Designing a minibinder against a Eubacteriales recombinase domain

The target was a Eubacteriales protein containing a resolvase/invertase-type recombinase catalytic domain, and the sequence used may represent only one domain of it. The site was a mostly helical surface of aromatic and aliphatic side chains, bordered by polar and charged ones. All structures were computer models, and every effect on binding was predicted from them rather than measured.

Target sequence: MVVSGRINRVGFYARMNYTRRNYSQYLPIAEELLNKRFGEKNWDMKVFYEIASGVNPGREQFIRLKAEIESGKIDTVATIKATTIARDWQQFVGFMELCEKHSVPVICVDDSEDAQGQYDVIRQFRQEYFGEGGRA

Starting binder sequence: SEELIKLAASMKYMNIDEAIKALKEYLKKVKDPEERKFVKKLIESVEKLKKKGGFRQYKHFAMDVASRLAQ

The predicted pose of the binder on its target:
């Protein structure tokens, strides 16, 4: 927790490839995780939901989420899994870098793909052995 | 070393389990302390990616490592 007792403003990003999918089944799980992390009355959630391809960089809600992170309106990102964020490598890394720049942790409801963990492993290795910007 | 550069370049053609196995076999032959440290950390990183479901990200990580070693 960056500031004790403050309301954590959570952006929940959900993306589906098909209109018939329902992200609401993930909300109780996300709420339980947020309650454990911040306390029941210490967070508030805004949902960024869309039907879009994970490789499309023009995803409206994805763009809005990034803009709100950049403007300091989001303290934590919650999402379903790593591929919900993006199926494109550059979009995934770019999003995680944006979150890191603004000290915004990313929590995945489905732990089969731990986005923050994957990013941390890759970044730590690159930083330790190649430096940011990298040379051998 | 040239052998490490070649191994890293070949990792993109392997699944993650094959890569871990190949790196562990290579580690058995490495005597240089700094190279041993690098290879051990690379193995640990790939194992952590596997544990965190990063089978897709593994390929990109492998290509990035190979590219930077070749520089």
């Amino acid at each position: 927790m960056v500031v004790s007792g403050r309301i954590n403003r959570v952006g929940f990003y959900a993306r589906m490839n098909y209109t018939r999918r329902n992200y609401s089944q993930y909300l109780p799980i996300a709420e339980e995780l947020l309650n454990k992390r911040f306390g029941e009355k210490n967070w508030d959630m805004k949902v960024f939901y869309e039907i879009a391809s994970g490789v499309n960089p023009g995803r409206e809600q994805f763009i809005r989420l990034k803009a709100e992170i950049e403007s300091g309106k989001i303290d934590t990102v919650a999402t379903i899994k790593a591929t919900t964020i993006a199926r494109d490598w550059q979009q995934f890394v770019g999003f995680m870098e944006l979150c890191e720049k603004h000290s915004v942790p990313v929590i995945c409801v489905d732990d089969s793909e731990d986005a923050q963990g994957q990013y941390d492993v890759i970044r730590q290795f690159r930083q330790e052995y190649f430096g940011e910007g990298g040379r051998a | 070393s040239e052998e490490l550069i070649k191994l890293a370049a070949s990792m993109k053609y392997m699944n993650i389990d094959e890569a871990i196995k190949a790196l562990k076999e290579y580690l058995k032959k490495v005597k240089d302390p700094e190279e041993r440290k690098f290879v051990k950390k690379l193995i640990e990183s790939v194992e952590k990616l596997k544990k965190k479901g990063g089978f897709r990200q593994y390929k990109h990580f492998a290509m990035d490592v190979a590219s930077r070693l070749a520089q």

The 71-residue binder met the site with its third and fourth helices. Its Phe38, Leu42, Phe61 and Val65 gathered around target Phe125, while its Lys52 and Asp64 formed salt bridges with target Asp114 and Arg126, respectively. Each trial mutated the best design so far, called the incumbent, and was compared with it.

The first trial predicted that if the binder acquired G53T+Q71R, the complex would be less stable. Loop residue Gly53 had made a backbone hydrogen bond to target Gln118, and the terminal Gln71 had only grazed target Arg135 and Ala136. The mutant could not be placed reliably on the target, and neither mutation could be blamed alone.

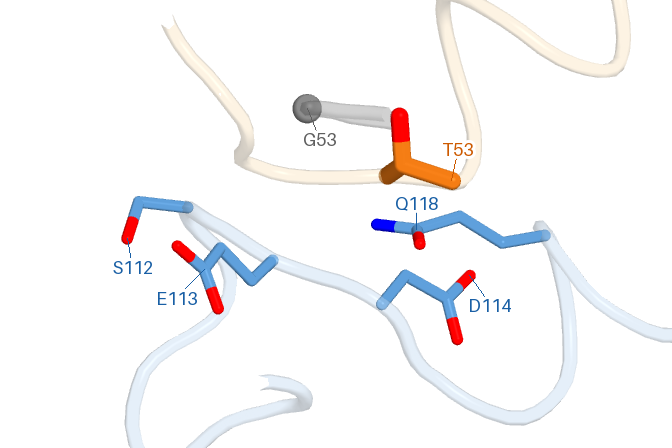
G53T, laid onto the earlier design's pose near target Asp114 and Gln118, with the old side chain gray, the new one orange and target residues blue. Here and below, any dashes link polar atoms that lie close in one sampled model; the discussion ignores those that don't recur across predictions.

With G53N+G54Q, predicted binding came out weaker than for the incumbent. Both binder glycines had lain beside target Gln118, and their replacement left no dependable model of the complex. The loop may have needed glycine's small size or backbone freedom at one or both positions.

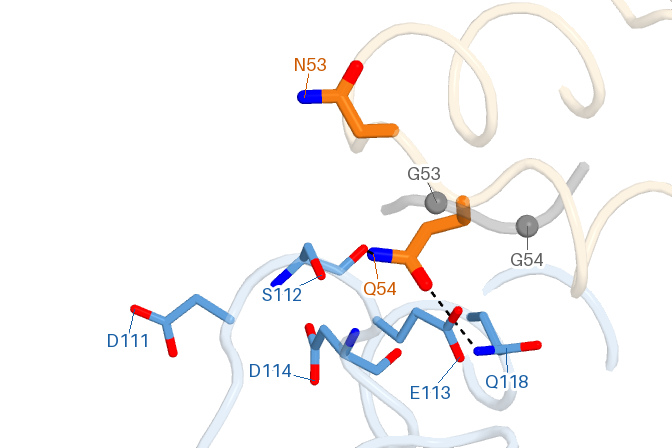
G53N+G54Q beside target Asp111, Ser112, Glu113, Asp114 and Gln118.

The S45K mutant was expected to bind less avidly than the incumbent. Ser45, in binder helix 3, had lightly touched target Val121 and Phe125. No convincing arrangement emerged for the lysine variant, perhaps because a long, charged side chain was costly beside these nonpolar groups.

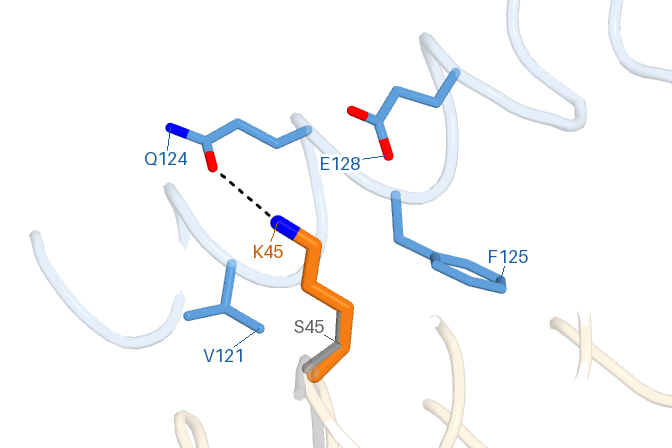
S45K with target Val121, Gln124, Phe125 and Glu128.

Next came R68L+Q71N, which tended to leave computed binding alone. In binder helix 4, leucine preserved Arg68's packing against target Phe130 and removed a positive charge near target Arg126, while Asn71 found no lasting partner. Any relief of repulsion may have been offset as binder Lys52 lost target Val121 and binder Val65 lost target Phe130. The pair was not kept.

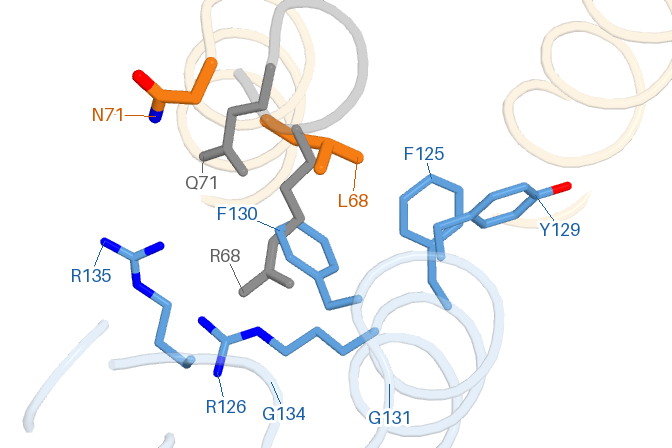
R68L+Q71N near target Arg126, Phe130 and Arg135.

Assuming the binder acquired L49Y, the modelled complex was about as stable as before. In helix 3, tyrosine lay against target Gln118, Val121 and Ile122, just as leucine had, with packing gained and lost elsewhere. The patch apparently accommodated a ring without rewarding it, and leucine stayed.

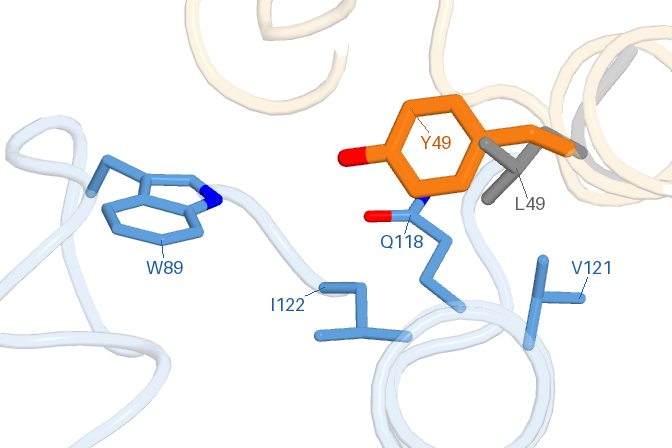
L49Y with target Trp89, Gln118, Val121 and Ile122.

With S45V+R68I, predicted binding came out about equal to the incumbent's. Val45 rested on target Val121 and Phe125, which serine had only brushed, and Ile68 reached Phe125 as well as target Phe130. However, binder Phe61 and Val65 lost their contacts with target Ile122 and Phe130, respectively. Packing seemed merely redistributed, and the starting design remained the incumbent.

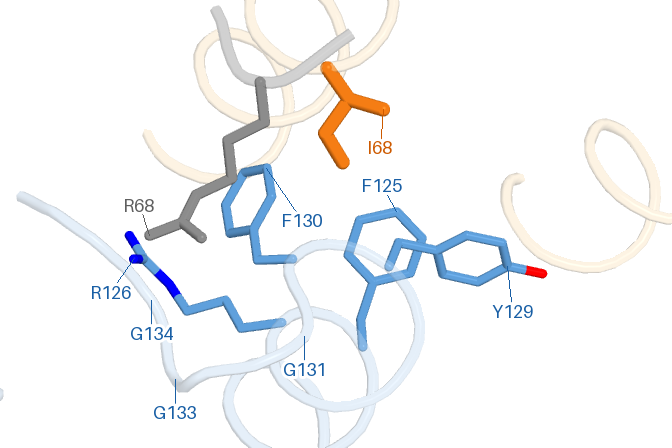
R68I with target Phe125, Arg126, Tyr129 and Phe130.

The K37A+R56H mutant was predicted to bind more avidly than the incumbent. In helix 3, alanine skimmed target Tyr129 as lysine had. In helix 4, Arg56 had lightly touched target Thr83 and Arg87, whereas histidine brushed only Thr83. These marginal contacts did not explain the gain, although removing positive charge near Arg87 may have helped. Both mutations were carried forward.

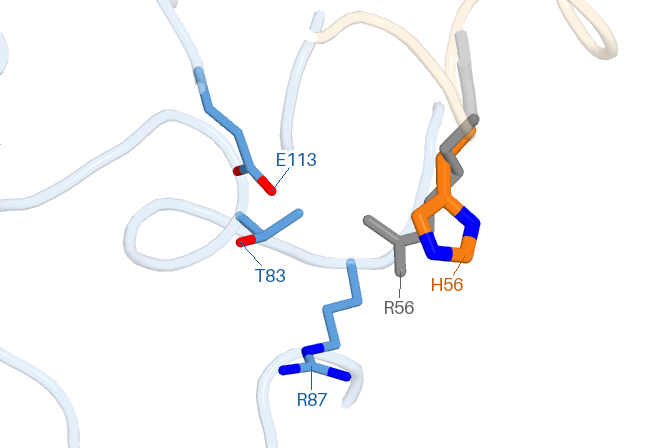
R56H with target Thr83, Arg87 and Glu113.

The next trial concerned K52Q+V65I, which left predicted binding much as it was. At the end of binder helix 3, glutamine kept the backbone hydrogen bond to target Asp114 but traded lysine's salt bridge and its contact with target Val121 for packing and further hydrogen bonding at target Gln118. Ile65 covered target Phe125 and Phe130 as valine had. The exchanges may have balanced, and neither mutation was retained.

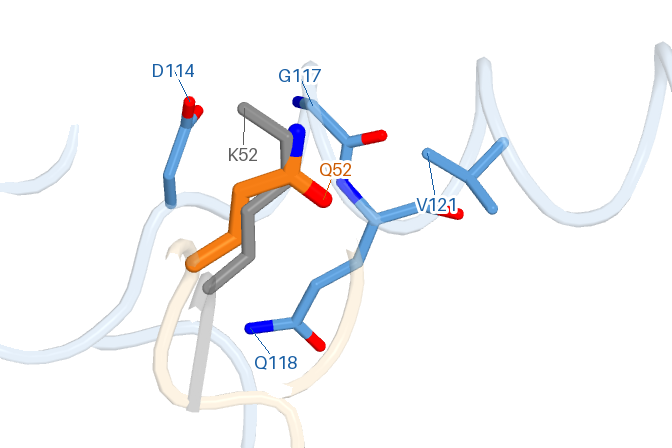
K52Q with target Asp114, Gly117, Gln118 and Val121.

If the binder acquired G53A, the complex was expected to be less stable. Alanine, like glycine, only grazed target Ser112, Glu113 and Gln118, but the neighboring binder Lys52 lost its backbone hydrogen bond and packing with target Asp114. Even a methyl group seemed enough to disturb the turn out of helix 3.

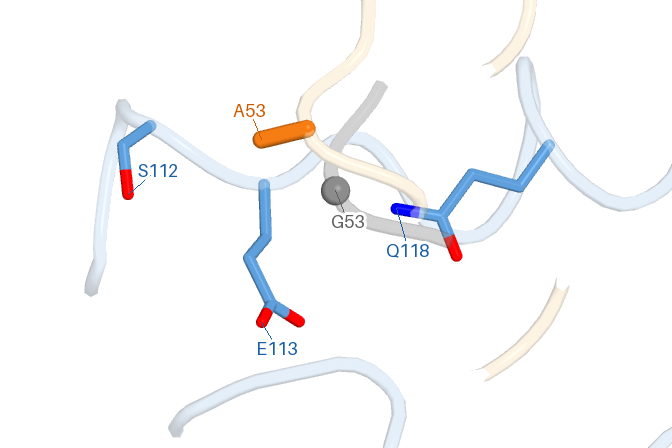
G53A beside target Ser112, Glu113 and Gln118.

With G53S, computed binding came out weaker than for the incumbent. Glycine had fitted beside target Ser112 and Glu113, whereas the serine variant had no well-defined placement. Since small polar and nonpolar replacements both fared worse, the binder loop probably relied on a conformation most accessible to glycine.

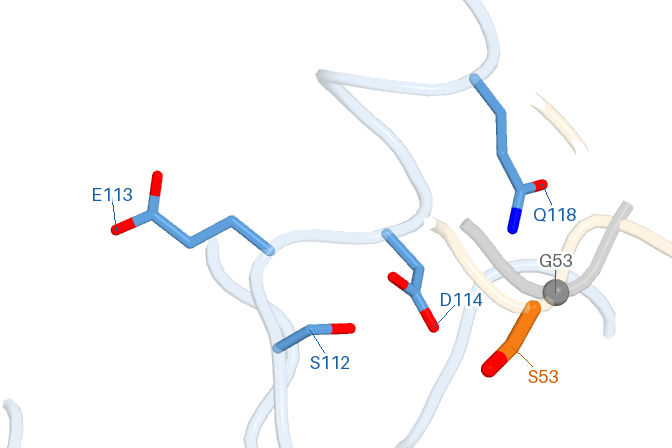
G53S beside target Ser112, Glu113, Asp114 and Gln118.

The F61A mutant was predicted to bind far less avidly than the incumbent. Phe61 had extended from binder helix 4 onto target Ile122 and Phe125, and without its ring no reliable complex was obtained. Alanine presumably left a gap in the hydrophobic center of the interface.

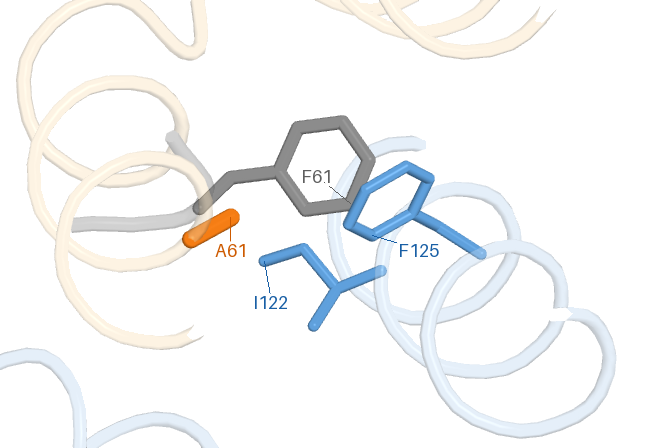
F61A with target Ile122 and Phe125.

Then came F38E, which tended to worsen modelled binding. Phe38, in binder helix 3, had contacted target Phe125, Tyr129 and Phe130, of which glutamate kept only Tyr129. A new salt bridge between binder Arg68 and target Glu132 did not compensate. A carboxylate, which favors being surrounded by water, was probably ill suited to this aromatic cluster.

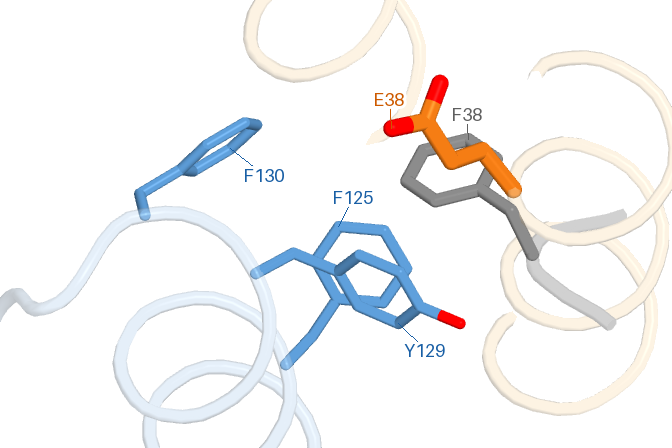
F38E with target Phe125, Tyr129 and Phe130.

Assuming the binder acquired K48E, the predicted complex was about as stable as before. Both side chains leaned from helix 3 onto target Val121, probably through their methylene groups, which would make the sign of the charge secondary. Binder Lys52 lost its salt bridge to target Asp114 at no evident net cost. The incumbent stood.

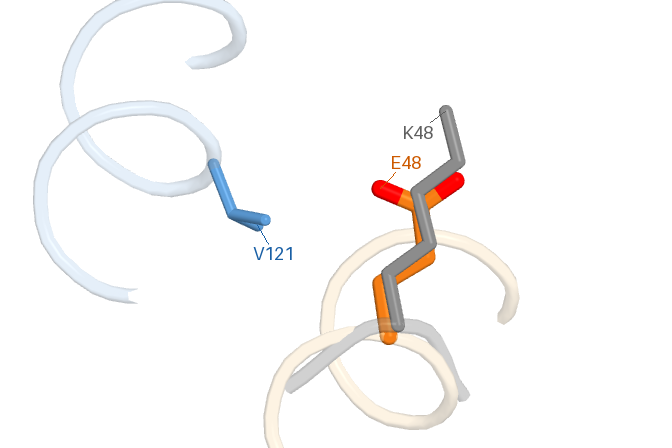
K48E beside target Val121.

With L42Q, predicted binding came out far weaker than for the incumbent. Leu42, in binder helix 3, had pressed against target Phe125, and the glutamine variant could not be positioned with confidence. Because the side chains are similar in size, the likely penalty was a polar amide in a place suited to hydrocarbon.

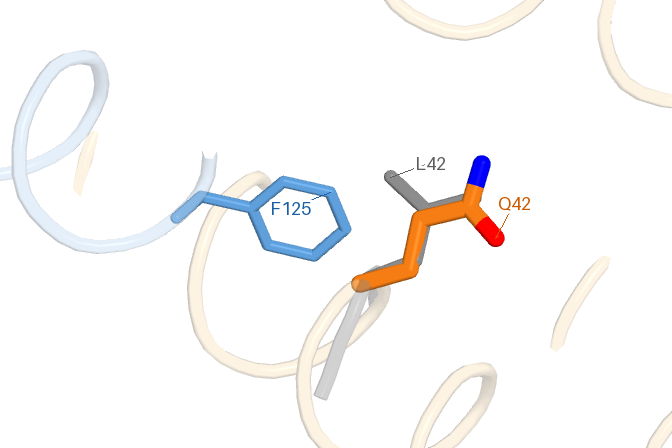
L42Q beside target Phe125.

The D64Y mutant was expected to bind more avidly than the incumbent. In binder helix 4, tyrosine gave up aspartate's salt bridge but packed against target Trp89, Arg126, Phe130 and Glu132, and hydrogen-bonded to Glu132. Binder His56 also engaged target Thr83 and Arg87, although some packing was lost elsewhere. A broad ring with a polar tip apparently suited this mixed surface better than an ion pair did, and D64Y joined the incumbent.

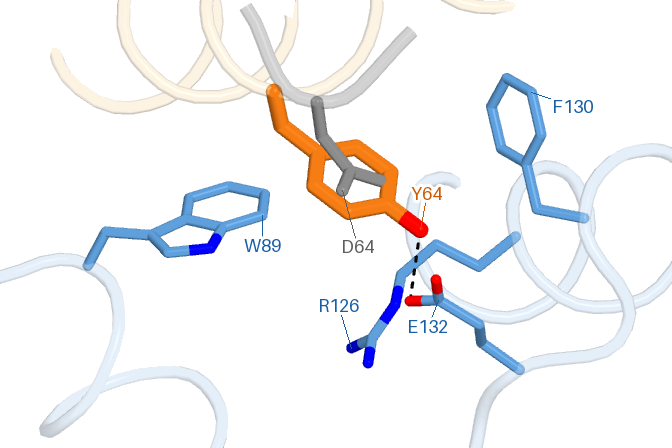
D64Y with target Trp89, Arg126, Phe130 and Glu132.

The following trial introduced K52Y, which tended to improve computed binding. Tyrosine preserved the binder's backbone hydrogen bonds to target Asp114 and Gln118, and extended the packing from target Asp114 and Gly117 to Gln118 and Val121. This wider coverage seemed to outweigh the loss of the salt bridge and of binder Phe61's contact with target Ile122. The mutation was kept.

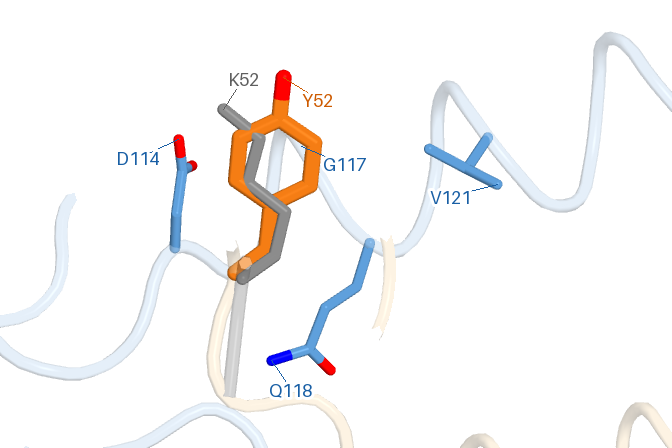
K52Y with target Asp114, Gly117, Gln118 and Val121.

If the binder then acquired Y52N, the complex was predicted to be much less stable. Asparagine made the same backbone hydrogen bonds but no longer packed against target Gln118 or Val121. The contrast suggested that tyrosine's advantage lay in the surface its ring covered, and Tyr52 remained.

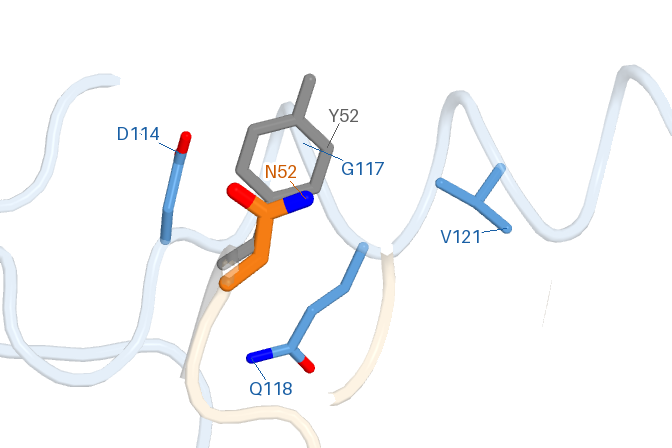
Y52N with target Asp114, Gly117, Gln118 and Val121.

With F38M+Q57N, modelled binding came out stronger than for the incumbent. Met38 kept contact with target Tyr129 but not Phe125 or Phe130. Asn57, in binder helix 4, retained glutamine's packing against target Phe92 and added a hydrogen bond to target Gln118. Binder His60 gained a hydrogen bond to the backbone of target Arg87, and binder Phe61 and Val65 regained target Ile122 and Phe130, respectively. Both mutations were adopted, though neither could be credited alone. Glutamate at position 38 had lost the same aromatic contacts, hinting that its charge had been the liability.

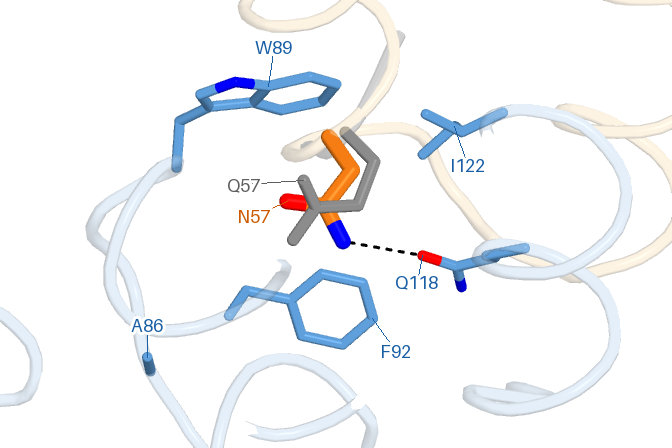
Q57N with target Trp89, Phe92, Gln118 and Ile122.

The Y52R+G54V mutant was predicted to bind far less avidly than the incumbent. Binder Tyr52 had lain along the target from Asp114 to Val121, with Gly54 just touching target Gln118, and the mutant gave no trustworthy complex. Loss of the ring, a branched residue in the loop, or both could have been responsible.

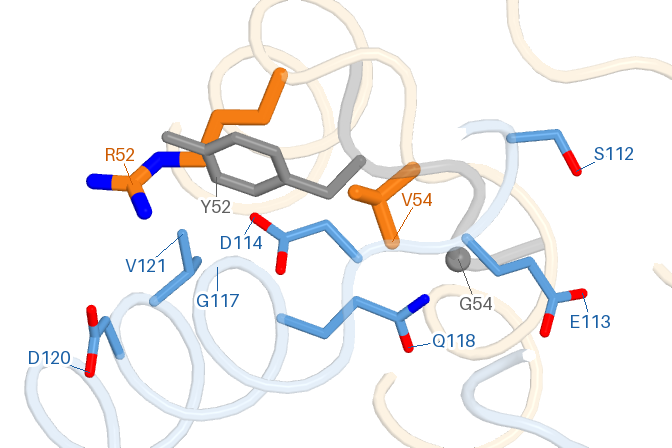
Y52R+G54V near target Asp114, Gly117, Gln118 and Val121.

The best design overall carried K37A+F38M+K52Y+R56H+Q57N+D64Y. Its interface was modelled with confidence, and its predicted binding was far better than that of the starting design.

Final binder sequence: SEELIKLAASMKYMNIDEAIKALKEYLKKVKDPEERAMVKKLIESVEKLKKYGGFHNYKHFAMYVASRLAQ

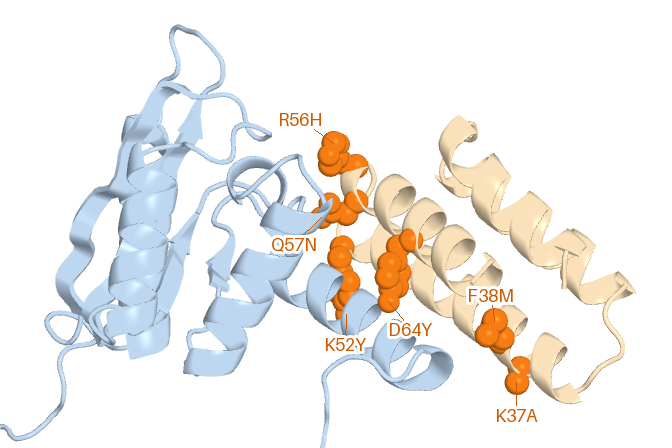
The whole final complex, with the target pale blue, the binder pale orange and side chains that differ from the start shown as orange spheres.

The predictions favored a hydrophobic center over target Ile122 and Phe125, carried by binder Leu42 and Phe61 and flanked by Leu49 and Val65. Around it they favored tyrosines over salt-bridging residues, at binder position 52 to cover target Gln118 and Val121, and at position 64 to span target Trp89, Arg126 and Phe130 while hydrogen-bonding to Glu132. Binder Ala37 with His56, and Met38 with Asn57, were favored as pairs, whereas the replacements tried at positions 48, 49, 65 and 68 made little difference, singly or in the pairs tested. The models favored keeping glycine at binder position 53 and, less certainly, at 54, which was never mutated alone. They disfavored charge at binder positions 38 and 45, a polar side chain at 42, a short one at 52, and removal of the ring at 61.